Substitutions in an antibody Fv modelled against a dioxygenase ferredoxin subunit

The target is the ferredoxin subunit of 3-phenylpropionate dioxygenase from an unclassified member of the Methanomassiliicoccales, or possibly one domain of it. Its site combines exposed loops with neighbouring strands and presents both charged and nonpolar side chains. The binder is an antibody Fv. All structures and outcomes here are computed rather than measured, with the effect of each substitution inferred from how a model rates the predicted interface.

Target: MKVLVGKDADIKEGRLKGVVVDGRKFVVGRYLGQLFAMDGKCSHAGFDLIYGTVRDGTVICPAHGAAFDINDGRKVAHAGAKDLRVYIVSVEGDDVYMEI

Starting design: VH: EVQLQESGPSLVKPSQTLSLTCSVTGDSITSRTWSWIRKFPGNKLEYMGYIYYNGKTSYHPSLKSRISITRDTSKNQYYLQLNSVTTEDTATYYCASSNRDVWGAGTTVTVSS VL: DIVLTQSPATLSVTPGDSVSLSCRASQSVLFLLHWYQQKSHESPRLLIKYASQLMSGIPSRFSGSGSGTDFTLSINSVETEDFGMYFCQQGFFTPSTFGGGTKLEIK

Co-folded model of the target and the binder:
């Protein structure tokens, strides 16, 4: 299922944008030019990852410091977290899409 | 498979401009961010800067006044230009992917009279 | 800039020895510390990312540990192909910085 995320220009380097589809939360971001998409809730305590930090190819949850690799969703830190799912992101013209 | 290859002069005189080319095969240079990294004779590694997928750049603060990173997307190449070199710029210069999983072979540049 | 201090500067060992290489950061870098190997006449190779995640294709005798300011690269039963330079690199602070390296050499 292909979902419109927004404009390519609006997803700034090192920033996260929240997307909600059928009540499910997702985040889309950009790191060193690469677009990525993952589950929008931290797997440790359910905090919204839109408030997280993009750093060194990871998204760091603000609550307890759980961190997830932007390429495969693998947890980088915090034993209580589980891997997150990542999604394919594509650009068509000025628009960014996510495949869920 | 992605491959990177540096090319350029091995000797540059002080006060001149160092110019290097990185040729990329197996991927488009517009698909990700690419970097320049150098290794000094004492084995010290230094990130120099990045060129982003959209052509924007980010430079190490200590180099910002004399570094330029550009690209030619039709040739699938990106370039390093370092102005006003001194002997302290003698190093092996590498191009690398932004996540550092692919590196070029490196090219040694000596800055000497 | 964040200083990464690697020790020892040189480590002389016999193949089969087990060794540990230290990297200490001047401030906490959380888990954002990576290890590279560079053999003579080769480019650096990423061994371990995020302190402890072994890269695909790297032998299991390599392992990494630590967080914050103190990190260790361990090699169980050093093999002859393991001799060379080892660098740590932090990604938490901008600009990203590397340690000065440890040379692993045959005794």

Numbering runs sequentially along each chain and follows no antibody convention. In the starting design, heavy-chain T33, Y52 and Y53 gather around the target's L32 and G33 loop. Heavy-chain R100 and light-chain H34 and Y50 converge on target D56, while light-chain L32 and F92 lie against target R55 and light-chain F31 reaches target A77. Each trial is made on the running best and compared with it, beginning with this design.

The first trial introduces heavy-chain N54D, and the edited binder is predicted to bind much less strongly. N54, in CDR-H2, has no stable contact with the target, and the variant cannot be placed with confidence. The substitution adds a negative charge with little change in shape, but no lost contact explains so large an effect.

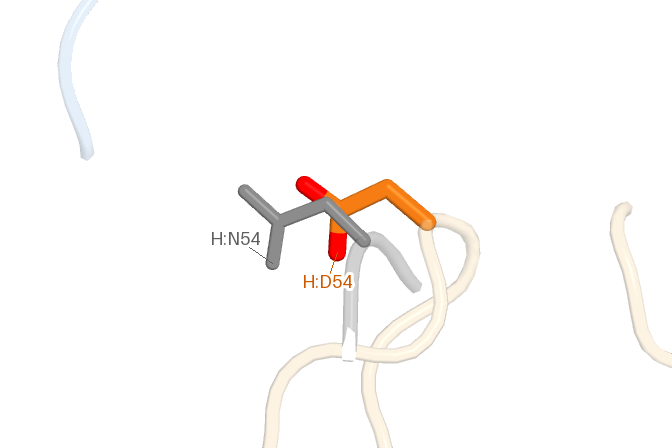
Heavy-chain N54D, with the old side chain gray and the new one orange; target residues, blue in the other close-ups, are too distant to be drawn. Each close-up shows one of several predicted models, with close polar atoms joined by dashes; the text counts only contacts that most of the models share.

The second trial combines heavy-chain Y53N, S98E and R100S, which, per the model, probably lower affinity sharply. Beforehand, Y53 hydrogen bonds to target R30 and rests on target G33, S98 grazes target L32, and R100 forms a salt bridge with target D56. No reliable binding arrangement emerges afterwards. Removing the arginine while adding an acid plausibly disfavors the approach to D56, although the substitutions cannot be judged separately.

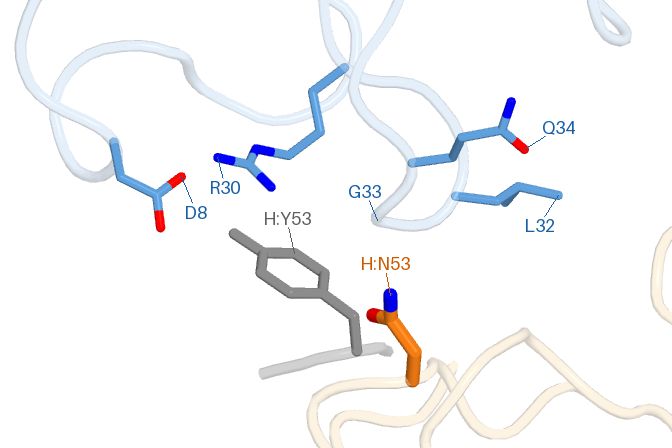
Heavy-chain Y53N beside target D8, R30, L32, G33 and Q34.

The third trial makes heavy-chain T33F, and this variant is expected to associate far less readily than the running best. The CDR-H1 threonine sits against target L32 and hydrogen bonds to its backbone. Phenylalanine might seem a good partner for leucine, but the model finds no convincing complex, which suggests that the ring is too large for the space.

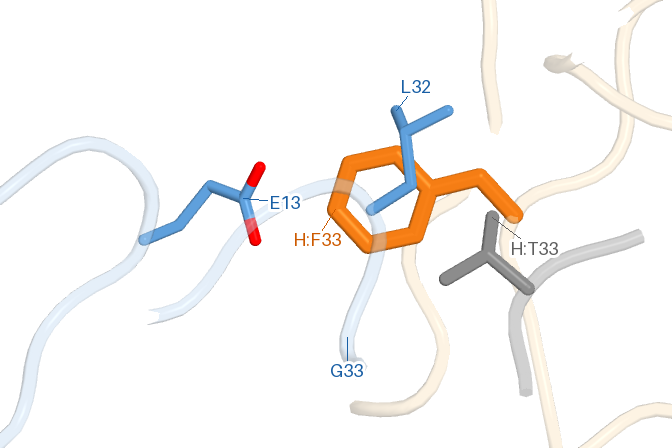
Heavy-chain T33F near target E13, L32 and G33.

For heavy-chain R32A, the fourth trial, essentially no effect on affinity is expected. Neither arginine nor alanine holds a contact with the target from this CDR-H1 position, so the long, charged side chain appears dispensable. The starting design is retained.

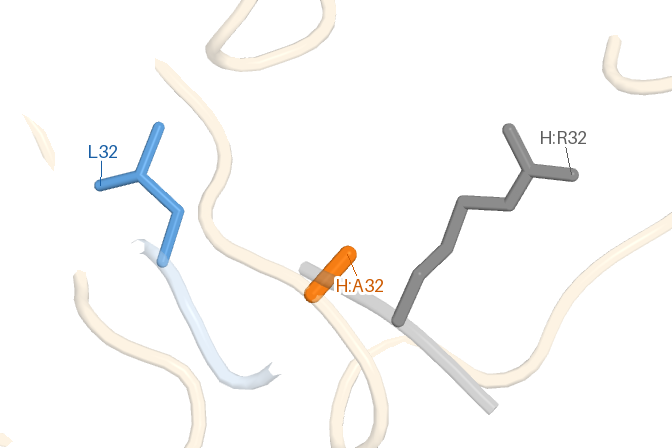
Heavy-chain R32A near target L32.

With heavy-chain R100D, in the fifth trial, the binder is predicted to hold the target far more weakly. The CDR-H3 arginine pairs with target D56, whereas aspartate would bring like charges together, and the variant's placement becomes uncertain. Made alone, this substitution supports the inference that the salt bridge is an anchor, though it mixes loss of attraction with added repulsion.

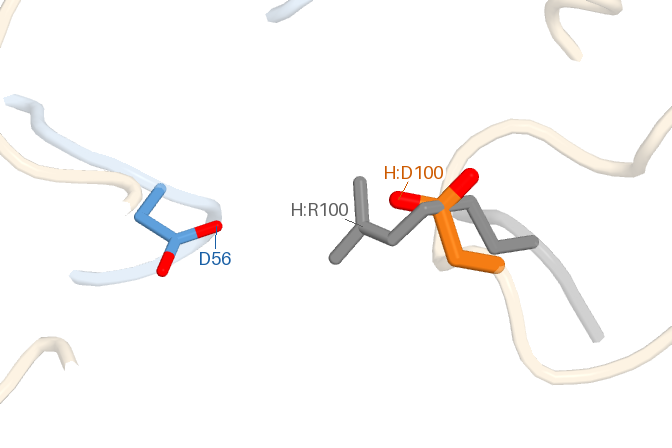
Heavy-chain R100D and target D56.

The sixth trial, heavy-chain T33P, probably boosts affinity according to the model. Proline gives up the threonine's hydrogen bond to the backbone of target L32 but stays against that residue, and heavy-chain Y50 now joins it there. Heavy-chain Y53 loses its hydrogen bond to target R30, gaining a backbone-to-backbone hydrogen bond with target L32 and contact with target Q34. A compact, nonpolar residue at position 33 seems to let the target loop settle against CDR-H2. This variant becomes the running best.

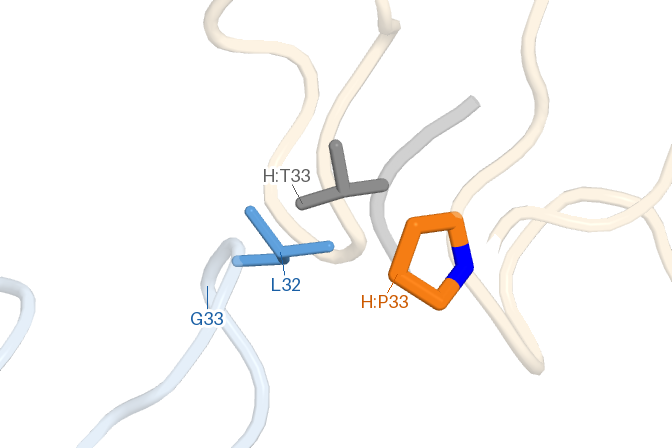
Heavy-chain T33P beside target L32 and G33.

The seventh trial joins heavy-chain Y53S and N54S with light-chain Y50L, giving a variant computed to associate much less readily. In the running best, heavy-chain Y53 covers target G33 and Q34, and N54 skims target R30 and G33. Light-chain Y50 hydrogen bonds to the backbone of target D56 and lies across target T58 and V76. Serine offers little surface and leucine has no hydroxyl, so both ends of the interface may suffer. With no dependable complex to inspect, the loss cannot be apportioned.

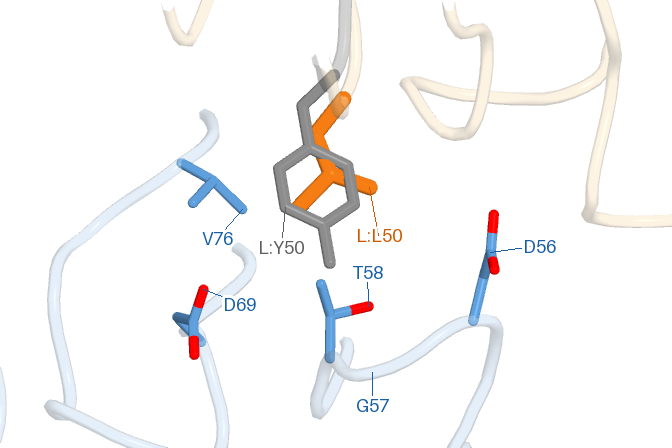
Light-chain Y50L among target D56, G57, T58, D69 and V76.

In the eighth trial, the predicted effect of light-chain F92W on affinity is detrimental. The CDR-L3 phenylalanine rests against target R55 and hydrogen bonds to it through the backbone. Tryptophan preserves these interactions and also touches target T53 and I60. The contacts do not account for the decline, and they show that a broader footprint need not make a better design.

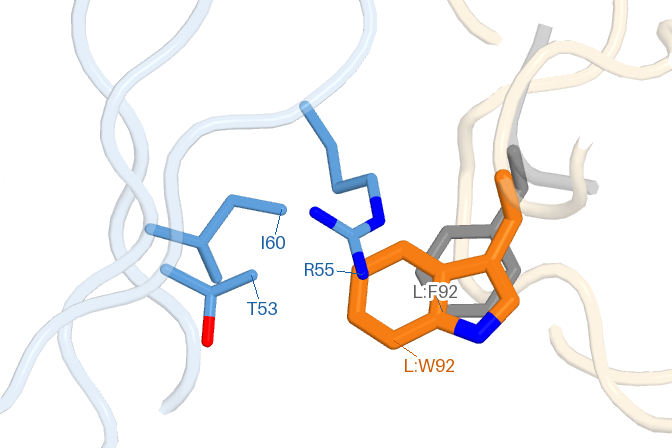
Light-chain F92W with target T53, R55 and I60.

The ninth trial returns to heavy-chain N54D, now alongside P33, and the binder is predicted to bind about as strongly as before. The asparagine's marginal contact with target R30 and G33 disappears, and the aspartate forms no lasting salt bridge with R30. The substitution is not kept. Its contrast with the first trial suggests that the proline-containing interface tolerates a change that the starting one does not.

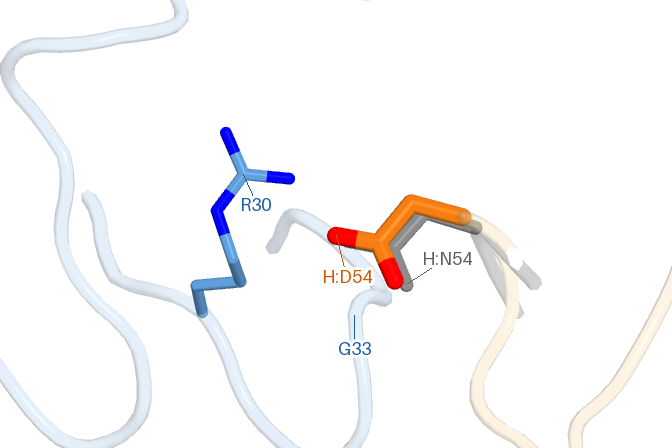
Heavy-chain N54D near target R30 and G33.

The tenth trial brings together heavy-chain Y53H and R100G with light-chain L32I, and the model indicates a probable steep fall in affinity. These substitutions alter the ring over target G33 and Q34, remove the salt bridge to target D56, and reshape the light-chain side chain lying against target R55 and D56. The model no longer settles on a binding mode. Loss of the arginine is a plausible cause, given the fifth trial, but is not isolated here.

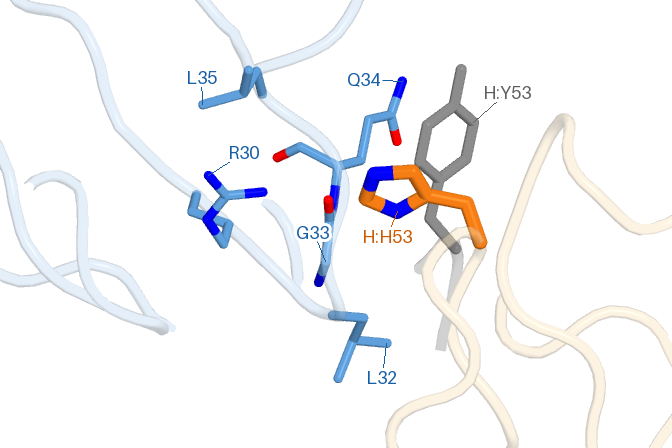
Heavy-chain Y53H, laid onto the earlier design's pose, with target R30, L32, G33, Q34 and L35.

The eleventh trial makes heavy-chain P33D, a variant expected to associate far less readily than the running best. Proline supplies a nonpolar surface for target L32, and the aspartate variant yields no trustworthy complex. Burying a carboxylate against leucine would strip away its water without supplying a partner charge. Position 33 therefore seems sensitive to charge as well as bulk.

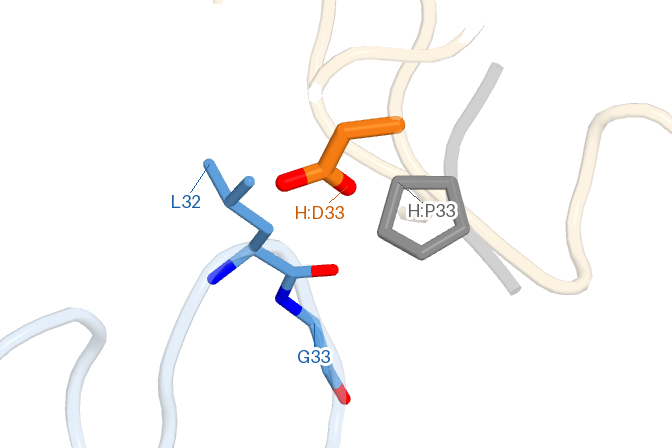
Heavy-chain P33D beside target L32 and G33.

The computed effect of light-chain G91S, the twelfth trial, is strongly detrimental to affinity. This CDR-L3 glycine only brushes target D56, yet with serine the complex is poorly defined. Even a small side chain may crowd the residues around D56, or the loop may need a backbone conformation that glycine adopts most easily.

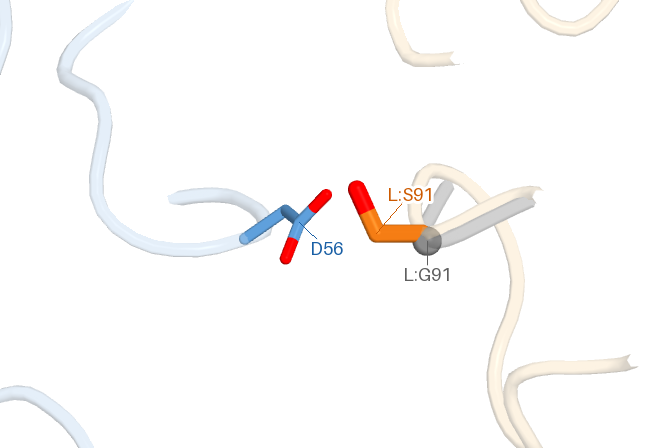
Light-chain G91S, laid onto the earlier design's pose, near target D56.

If the binder carries heavy-chain K56Y, as in the thirteenth trial, it is predicted to bind much less strongly. This CDR-H2 lysine has no persistent target contact, and the tyrosine variant cannot be docked convincingly. Losing a positive charge or adding a ring could act indirectly, but the contacts offer no explanation.

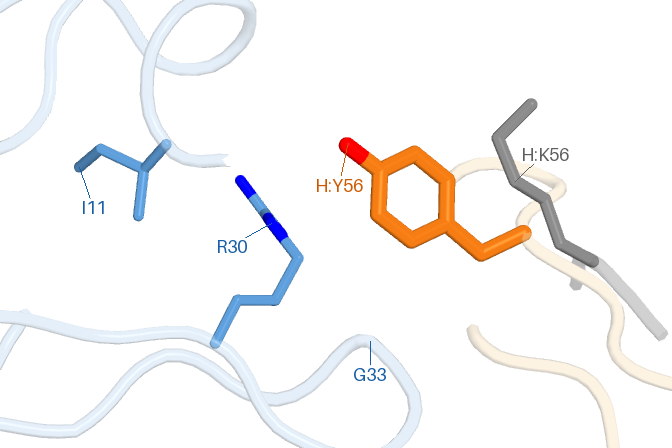
Heavy-chain K56Y near target I11, R30 and G33.

The fourteenth trial, heavy-chain S98D, probably lowers affinity in the model. The CDR-H3 serine lightly touches target L32, whereas aspartate keeps no regular contact, and the backbone hydrogen bond between heavy-chain Y53 and target L32 is lost as well. A charge near the leucine may disturb the seating of the whole target loop.

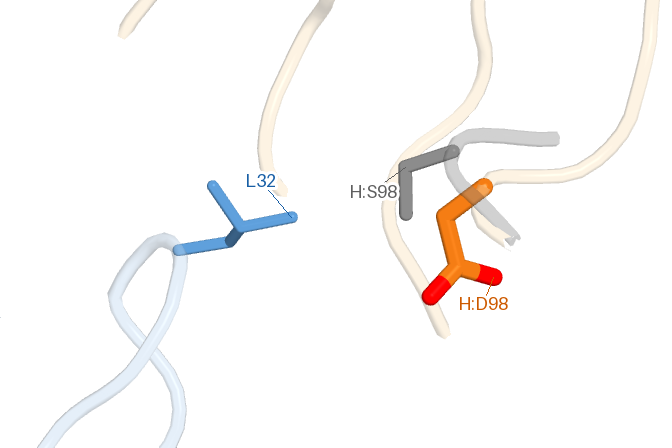
Heavy-chain S98D near target L32.

The fifteenth trial combines heavy-chain Y53F with light-chain F31P and G91A, and the variant is predicted to associate much less readily. Heavy-chain position 53 loses only its hydroxyl, but the light chain gives up a ring that by now spans target I60, A67, V76 and A77, and gains a methyl group near target D56. The resulting arrangement is unreliable. Replacing the glycine would fit the twelfth trial as a cause, although proline could also distort CDR-L1.

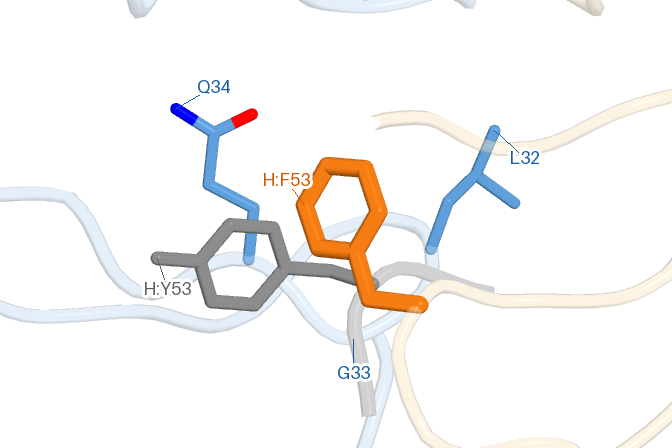
Heavy-chain Y53F beside target L32, G33 and Q34.

For heavy-chain Y53I, the sixteenth trial, the expected effect on affinity is beneficial. Like tyrosine, isoleucine lies against target G33 and Q34 and makes the backbone hydrogen bond to target L32. The unchanged contacts leave the gain unexplained, though a branched aliphatic side chain may fit the loop more closely or steady the local backbone. An aromatic ring is evidently unnecessary here, and the variant becomes the running best.

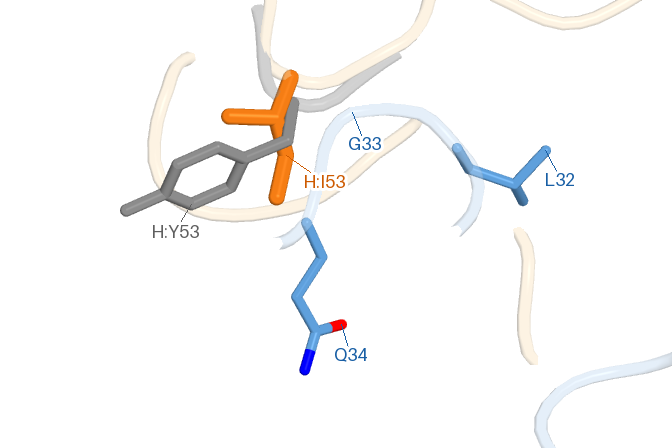
Heavy-chain Y53I beside target L32, G33 and Q34.

The seventeenth trial makes heavy-chain P33A and D101A together with light-chain F31K, and the binder is predicted to bind more strongly. Alanine at position 33 keeps the contact with target L32, consistent with a preference for small, nonpolar residues. Neither residue at position 101 engages the target, though removing an acid next to heavy-chain R100 might ease its pairing with target D56. Light-chain K31 retains target V76 and A77 but not I60 or A67, and light-chain L32 loses touch with target D56. No single substitution can be credited, and all are carried forward.

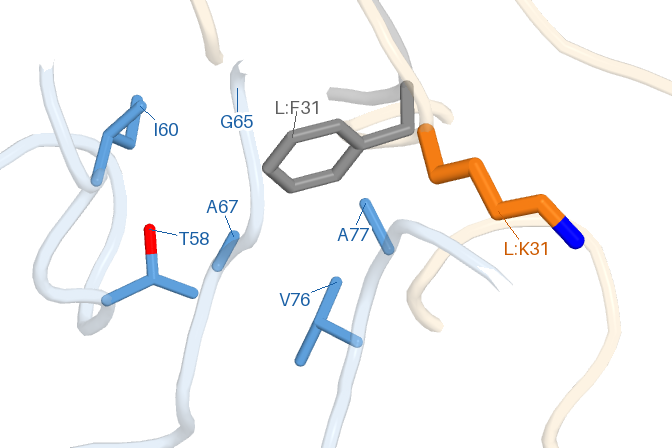
Light-chain F31K among target T58, I60, G65, A67, V76 and A77.

This last variant is the best overall, with a confidently modelled interface and predicted binding far stronger than at the start. It differs from the starting design by heavy-chain T33A, Y53I and D101A and light-chain F31K.

Final design: VH: EVQLQESGPSLVKPSQTLSLTCSVTGDSITSRAWSWIRKFPGNKLEYMGYIYINGKTSYHPSLKSRISITRDTSKNQYYLQLNSVTTEDTATYYCASSNRAVWGAGTTVTVSS VL: DIVLTQSPATLSVTPGDSVSLSCRASQSVLKLLHWYQQKSHESPRLLIKYASQLMSGIPSRFSGSGSGTDFTLSINSVETEDFGMYFCQQGFFTPSTFGGGTKLEIK

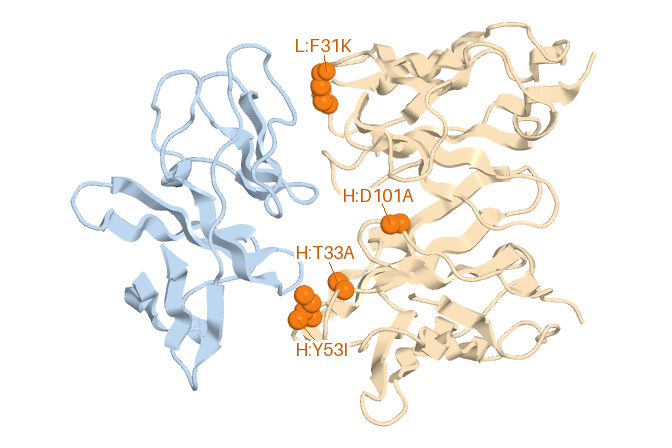
The whole final complex, with the target pale blue, the binder pale orange, and side chains that differ from the start as orange spheres.

The predictions favor a binder that holds the target at both L32 and D56. Around target L32, they favor a small, nonpolar residue at heavy-chain position 33, either proline or alanine, accompanied by heavy-chain Y50 and Y52. Isoleucine is preferred to tyrosine at heavy-chain position 53, where the backbone bonds to the target loop. Target D56 is best served by the positive charge of heavy-chain R100, with hydrogen bonds from light-chain H34 and Y50 and glycine kept at light-chain position 91. Target R55 is met by light-chain L32 and F92, while the surface at target V76 and A77 accepts phenylalanine or, in the final combination, lysine at light-chain position 31.

The predictions disfavor acidic residues at heavy-chain positions 33, 98 and 100, a bulky ring at heavy-chain position 33, and tryptophan at light-chain position 92. They also caution against treating residues without contacts as free to change, since heavy-chain R32A is tolerated, K56Y is not, and N54D depends on its background.